# Reshaping a nanobody against a hyacinth proteinase inhibitor

Our target was Bowman-Birk type proteinase inhibitor A4, from Hyacinthus orientalis.

Target sequence: WPPVEGRPSCKRCGACTRMWPPEANRCVCDDIVPQCHEGCSKCEKVDTRSGKPLYQCQSFEYYNCAA

Starting nanobody, numbered sequentially along its chain: QVQLQESGGGLVQAGGSLRLSCTTSGFTFSYPSLSWFRQAPGEEREFVGEIYSSGGSTRYADSVKGRFTISRDNAKNTFYLQMNSLKTEDTAVYYCARSRYVVDDDGYSYYGPWGQGTQVTVSS

Predicted complex (target, then binder):
């Protein structure tokens, strides 16, 4: 798995794999962002009715999840 | 699309307990983070609490801390709000909603889709 220091941040990790050690886990990030991070394989637009283009990465990726 | 349905509301005496359910469907993954809100007549919706999918961590509004507990049952696609030591001021329509977080300069929570709500009435 990739080094922890190089991983994108995620404030609200959703579903995660159940691997050991914890660094081996991939998660779906529930964050809505102005732009999906470069490694996101499934970036979907979210309609927040703000008129501002916003997105969510819906694929399982390696994140640094907030506690 | 994720769909949510609340149930379990009703009439209860002050000091009593009630458990609400939020049944979810339409997920392409395991369970999302989920929040409970409530709305009394003539009031804005008020945050009650939240459970995160990762690790199941919870947080609560100060007005309900120590009295309300959020949990989930992954096998039943259902989240619960256990309400204990109910007060008349807890009378409201209770809603569940998917929680996400908008990460921009300020950062804020984004809620939706919403359930249709379930009425809780606490009598004195």
């Amino acid at each position: 798995w990739p080094p922890v220091e190089g991983r994108p941040s995620c404030k609200r990790c959703g579903a995660c794999t159940r691997m050991w050690p914890p660094e081996a886990n991939r998660c779906v990030c529930d964050d809505i962002v102005p732009q999906c991070h470069e490694g996101c394989s499934k970036c979907e637009k979210v309609d927040t009715r703000s008129g501002k283009p916003l997105y969510q990465c819906q694929s399982f990726e390696y994140y640094n999840c907030a506690a | 699309q994720v769909q949510l349905q609340e149930s379990g509301g009703g009439l209860v005496q002050a000091g009593g307990s009630l458990r609400l359910s939020c049944t979810t469907s339409g997920f392409t993954f395991s369970y999302p983070s989920l929040s409970w809100f409530r709305q009394a007549p003539g009031e804005e919706r008020e945050f009650v609490g939240e459970i995160y999918s990762s690790g199941g961590s919870t947080r609560y509004a100060d007005s309900v801390k120590g009295r309300f507990t959020i949990s989930r049952d992954n096998a039943k696609n259902t989240f619960y709000l256990q309400m204990n030591s109910l007060k008349t001021e807890d009378t409201a329509v209770y809603y569940c909603a998917r929680s996400r977080y908008v990460v921009d300069d300020d950062g804020y929570s984004y809620y939706g889709p919403w359930g249709q709500g379930t009425q809780v009435t606490v009598s004195s």

Every structure and outcome here was computed, and none was measured.

## CDR3 and its base

We began with R100L, in the binder's CDR3 loop. The old arginine had no contacts we could trust, because the starting nanobody could not be placed reliably on the target. Predicted affinity was far higher with this replacement, and the design became the parent sequence, the one on which further changes were made.

Leu100 rested against the target's Ile32 and Val46. The likely reason for the gain was that these hydrophobic side chains suited a compact, nonpolar partner, whereas arginine's charge would have been costly to bury.

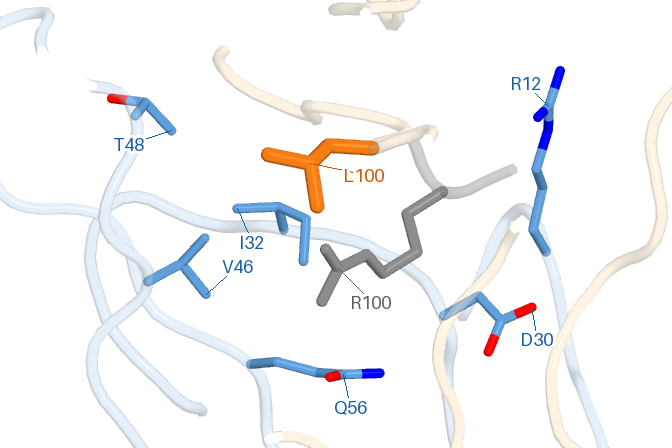
R100L near target Asp30, Ile32, Val46 and Gln56, with the old side chain gray, the new one orange and target residues blue. Here and below, any dashes link polar atoms that lie close in one sampled model; some don't hold up in repeat predictions, and the text doesn't count them.

Next came G112S, at a CDR3 glycine with no consistent partner on the target. The prediction hardly moved, and we kept the parent sequence. Ser112 only grazed the target's Thr48 and Arg49, probably too lightly to matter, and new hydrogen bonds elsewhere brought no net benefit.

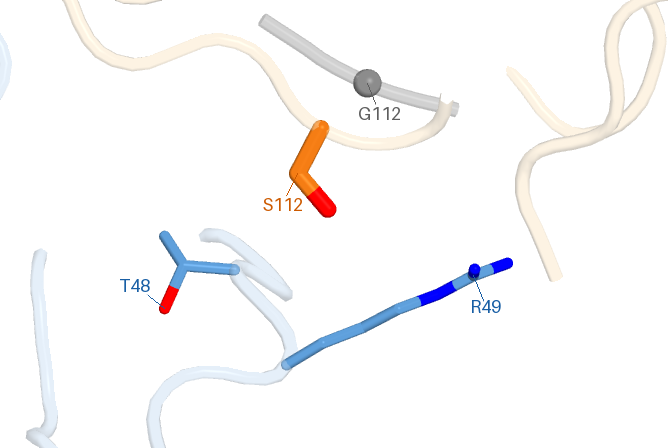
G112S beside target Thr48 and Arg49.

## Around the target's Asp30 to Ile32

S33N took us to CDR1, where the serine just brushed the target's Asp30. This design came out behind the parent sequence in the prediction and was set aside. Asn33 made the same faint contact, so the interface offered no clear explanation.

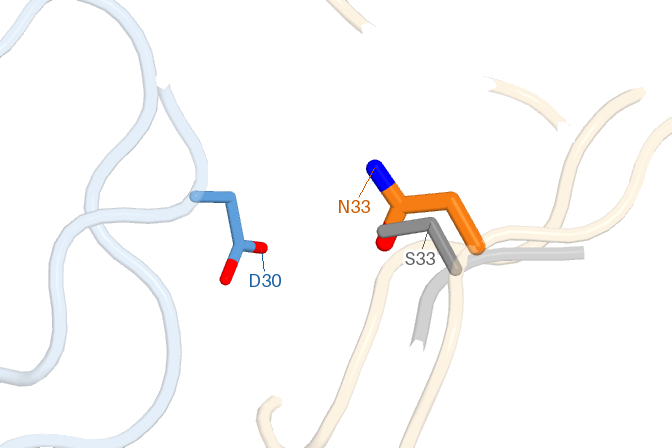
S33N beside target Asp30.

Then we had a pair, Y31F and Y101R. The binder's Tyr31 had no regular target contact, while its Tyr101 lay against the target's Lys11 and Arg12 and hydrogen-bonded, backbone to backbone, with Ile32. The pair was predicted to bind far worse, and neither replacement was kept.

The nanobody no longer settled into a credible position. I suspected Arg101, which would have put a positive charge where an aromatic ring had met positive side chains, but this design could not separate the two changes.

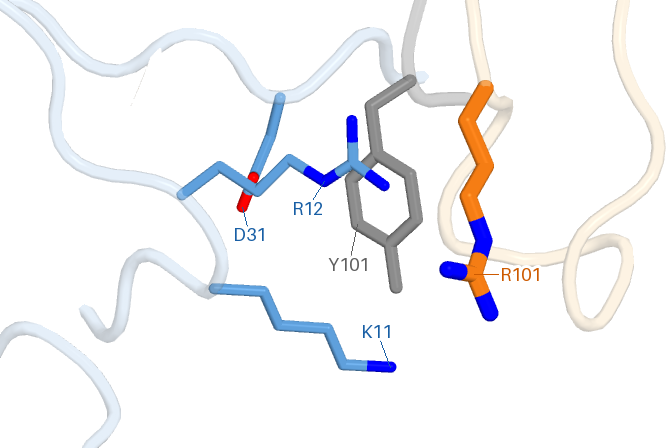
Y101R with target Lys11, Arg12 and Asp31.

What about V103H? This CDR3 valine touched the target's Lys11 and Asp31, and its backbone also paired with Ile32. The design underperformed in silico, so valine stayed.

His103 preserved the backbone pairing, reached the target's Ser9 and hydrogen-bonded to Asp31. However, it gave up Lys11, and the binder's Leu100 lost the target's Val46. Perhaps the larger, polar ring disturbed the fit more than its hydrogen bond could repay.

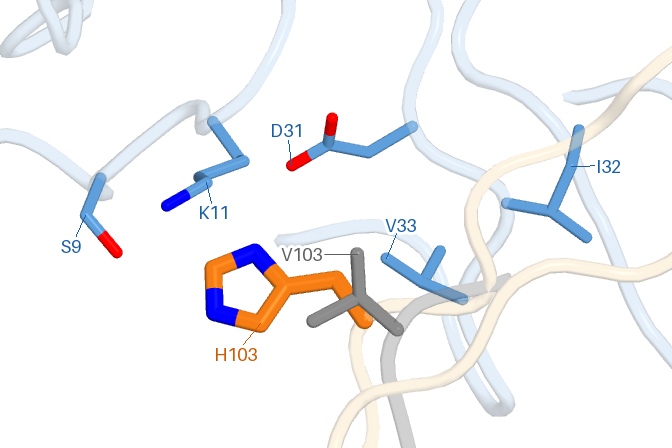
V103H among target Ser9, Lys11, Asp31, Ile32 and Val33.

## CDR2, the target's Arg12 and nearby CDR1

Y52R changed a CDR2 tyrosine that leaned on the target's Arg12. Predicted affinity was about the same, and the parent sequence stood.

Arg52 hydrogen-bonded to the backbone of the target's Cys13, but sat near the like charge of Arg12, which lost its salt bridge to the binder's Glu50. Leu100 also slipped off the target's Val46, while CDR1 picked up contacts. The gains and losses may simply have cancelled.

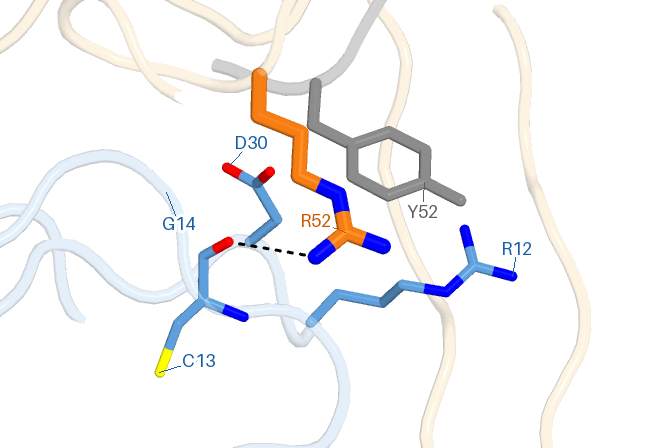
Y52R near target Arg12, Cys13, Gly14 and Asp30.

Back in CDR1, Y31I replaced the tyrosine that had no steady hold on the target. This design came out level in the prediction and was not adopted. Ile31 found no lasting partner either, which suggested that the position mattered little in that pose.

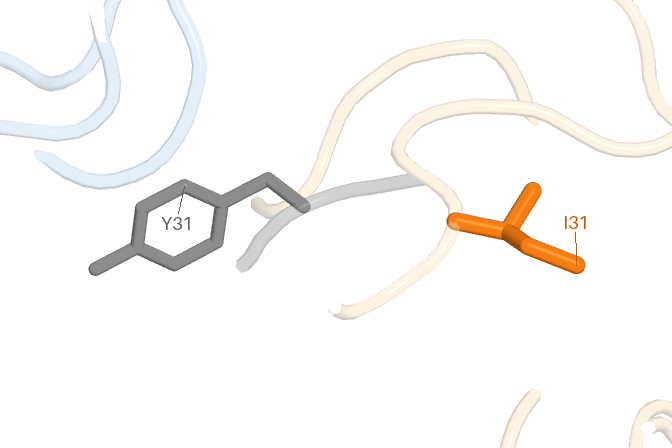
Y31I, with the old binder laid onto the new pose and no target residue close enough to draw.

Y52E and R59W arrived together in CDR2. Both old residues faced the target's Arg12, Tyr52 packing against it and Arg59 holding a like charge nearby. The predicted effect was negative, and we dropped both.

Glu52 did form a salt bridge with Arg12, but Trp59 scarcely reached that residue. Meanwhile the binder's Leu100 lost the target's Val46, and its Tyr110 lost a hydrogen bond to the backbone of target Thr48. Better charge matching apparently failed to offset the losses, though neither replacement could be blamed alone.

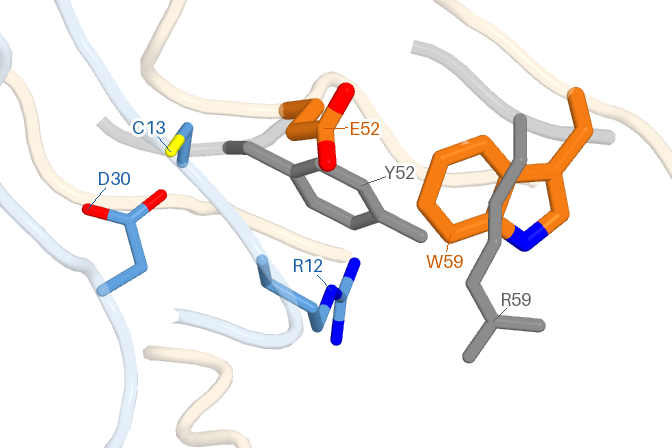
Y52E and R59W near target Arg12, Cys13 and Asp30.

## CDR1 beside the target's Val46

F29Q replaced a phenylalanine that lay against the target's Val46 and Gln58. The design came out ahead in the prediction and became the parent sequence, now carrying R100L and F29Q.

Gln29 kept Val46 and let go of Gln58, so contacts alone did not account for the gain. One possibility was that a flexible, polar side chain suited this partly polar surface better than a rigid ring.

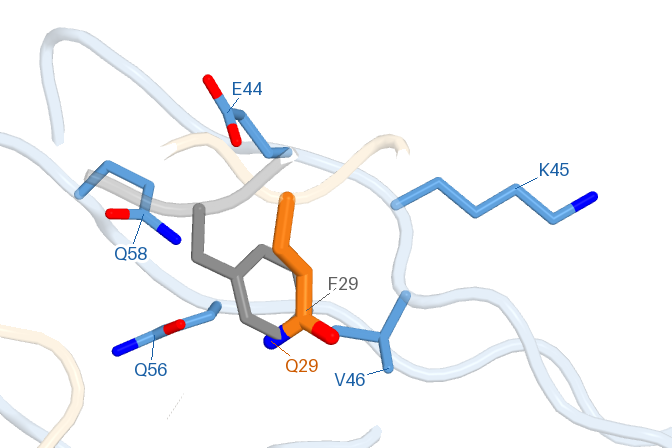
F29Q near target Glu44, Lys45, Val46, Gln56 and Gln58.

## Along CDR3

With D105Y, we changed an aspartate that only skimmed the target's Lys11. This design probably underperformed in silico, although the call was uncertain, and aspartate stayed. Tyr105 found no stable contact, and the binder's Val102 parted from the target's Leu54. Removing a negative charge near Lys11 may have cost a weak attraction.

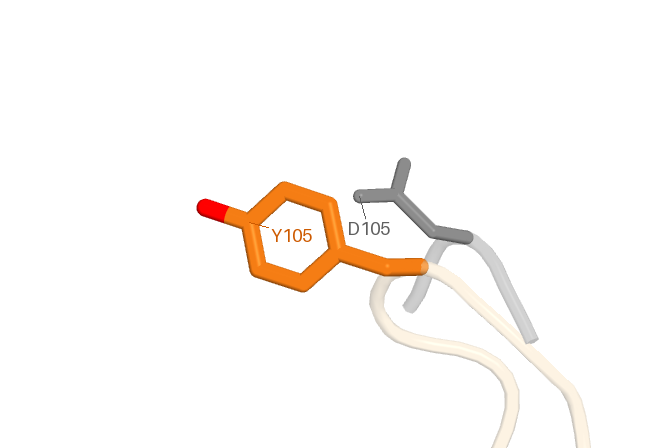
D105Y, with no target residue near enough to be shown.

L100H altered the leucine nestled against the target's Ile32 and Val46. Predicted affinity was far lower, and we retained leucine. With histidine, as with the original arginine, no dependable binding position emerged. The natural inference was that this patch favored an aliphatic side chain over a polar or charged one.

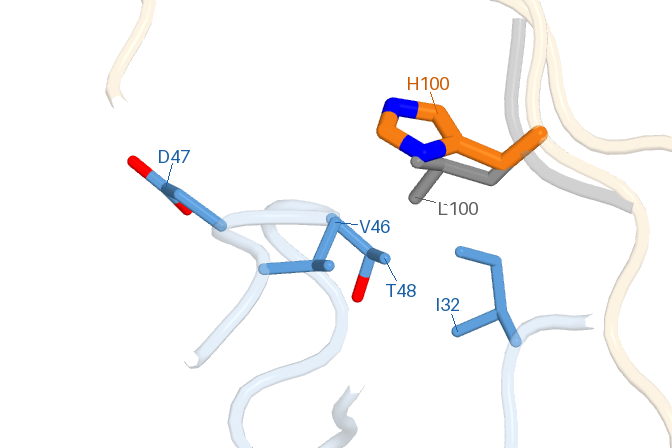
L100H with target Ile32, Val46, Asp47 and Thr48.

Another design combined Y52Q with V103D. In the parent sequence, Tyr52 touched the target's Arg12 and Asp30, while Val103 sat against its Lys11 and Asp31 and paired with the Ile32 backbone. The combination was predicted to bind worse and went no further.

Gln52 held Arg12 but lost Asp30. Asp103 kept the backbone pairing and made a salt bridge with Lys11, yet also approached the negative Asp31, and the binder's Leu100 again lost the target's Val46. Repulsion may have undercut the salt bridge, but either replacement could have contributed.

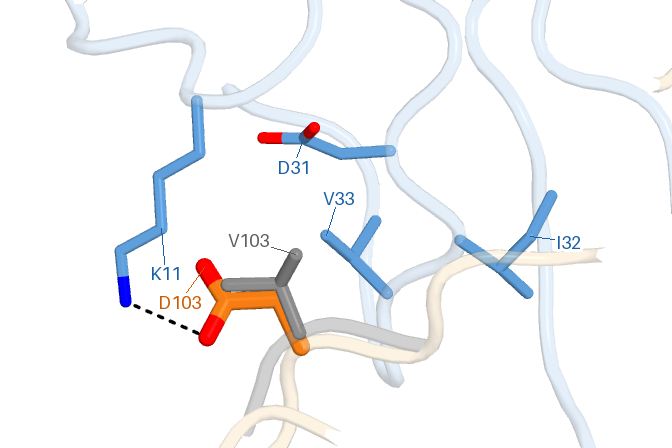
V103D among target Lys11, Asp31, Ile32 and Val33.

## The flanking loops and the base of CDR3

S30E changed a CDR1 serine that hydrogen-bonded to the target's Glu44. The predicted effect was neutral, so the parent sequence remained. Glu30 lost that bond and made only glancing contact with the target's Gln58. New hydrogen bonds, from the binder's Thr28 to Gln58 and its Ser53 to the backbone of target Ala15, may have compensated.

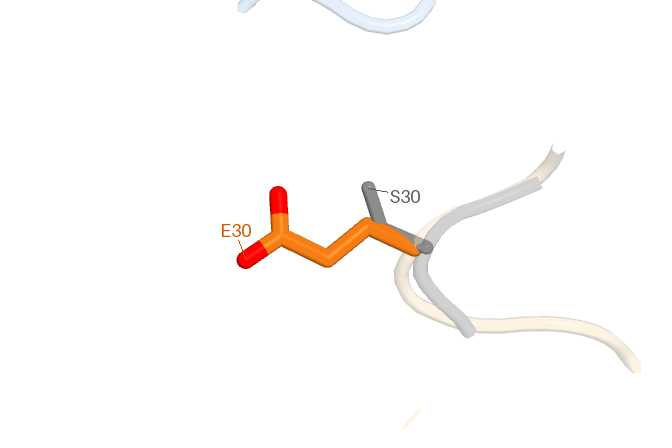
S30E, with the old binder laid onto the new pose and no target residue within drawing range.

Y52R and G112S then returned as a pair. Tyr52 had been resting on the target's Arg12 and Asp30, and Gly112 had no regular partner. This design outperformed the parent sequence in silico, and both replacements were kept.

The pose shifted. Arg52 packed along the target's Arg12 despite their like charges, hydrogen-bonded to the Cys13 backbone and paired its own backbone with that of Ala15. Ser112 merely brushed the target's Asp47. The binder's Thr28 gained hydrogen bonds to target Lys42 and Gln58, while its Arg98 and Val102 lost their respective contacts with Asp47 and Leu54.

Remember that each replacement had been neutral alone. They may have cooperated to reseat the nanobody, but those earlier designs lacked Gln29, so the changed background could also have mattered.

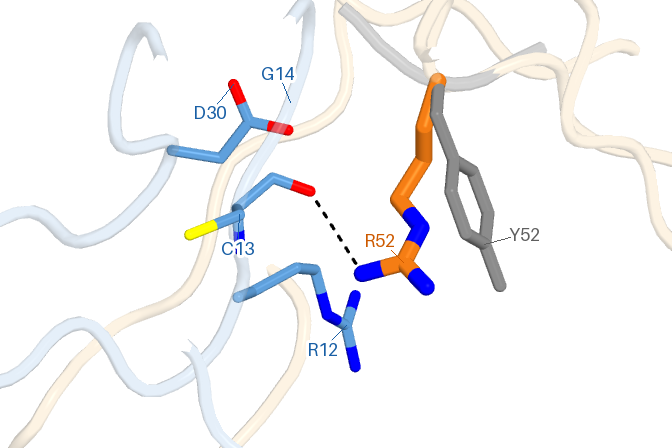
Y52R near target Arg12, Cys13, Gly14 and Asp30, with the old binder laid onto the new pose.

## The whole interface

That design, carrying F29Q, Y52R, R100L and G112S, was the best overall. It was predicted to bind far better than the starting nanobody, with moderate confidence in the modelled interface.

Its sequence: QVQLQESGGGLVQAGGSLRLSCTTSGFTQSYPSLSWFRQAPGEEREFVGEIRSSGGSTRYADSVKGRFTISRDNAKNTFYLQMNSLKTEDTAVYYCARSLYVVDDDGYSYYSPWGQGTQVTVSS

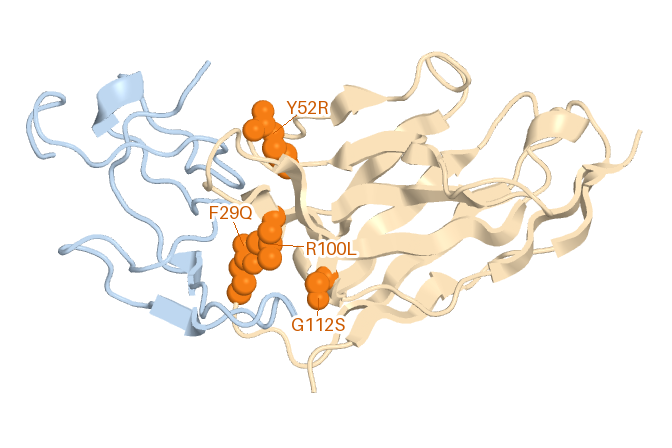
The whole complex, with the target pale blue, the binder pale orange and the F29Q, Y52R, R100L and G112S side chains as orange spheres.

So what did this target want? Above all, the predictions favored an aliphatic residue at binder position 100, where leucine met the target's Ile32 and Val46. Beside it, they favored valine at 103 and probably an aromatic ring at 101, with both backbones pairing along the target's Asp30 to Ile32 stretch. The binder's Val102 and Tyr110 also covered Ile32, although neither was varied.

Around that core, the predictions preferred glutamine to phenylalanine at 29 and serine to asparagine at 33. Arginine at 52, reaching the target's backbone, was favored only in the company of Ser112 and Gln29.

They argued against polar or charged residues at 100, histidine at 103 and, less certainly, a positive charge at 101 or tyrosine at 105. They also gave little support to chasing salt bridges: both designs that placed a new acid against the target's Lys11 or Arg12, each alongside another replacement, lost some hydrophobic packing and had lower predicted affinity.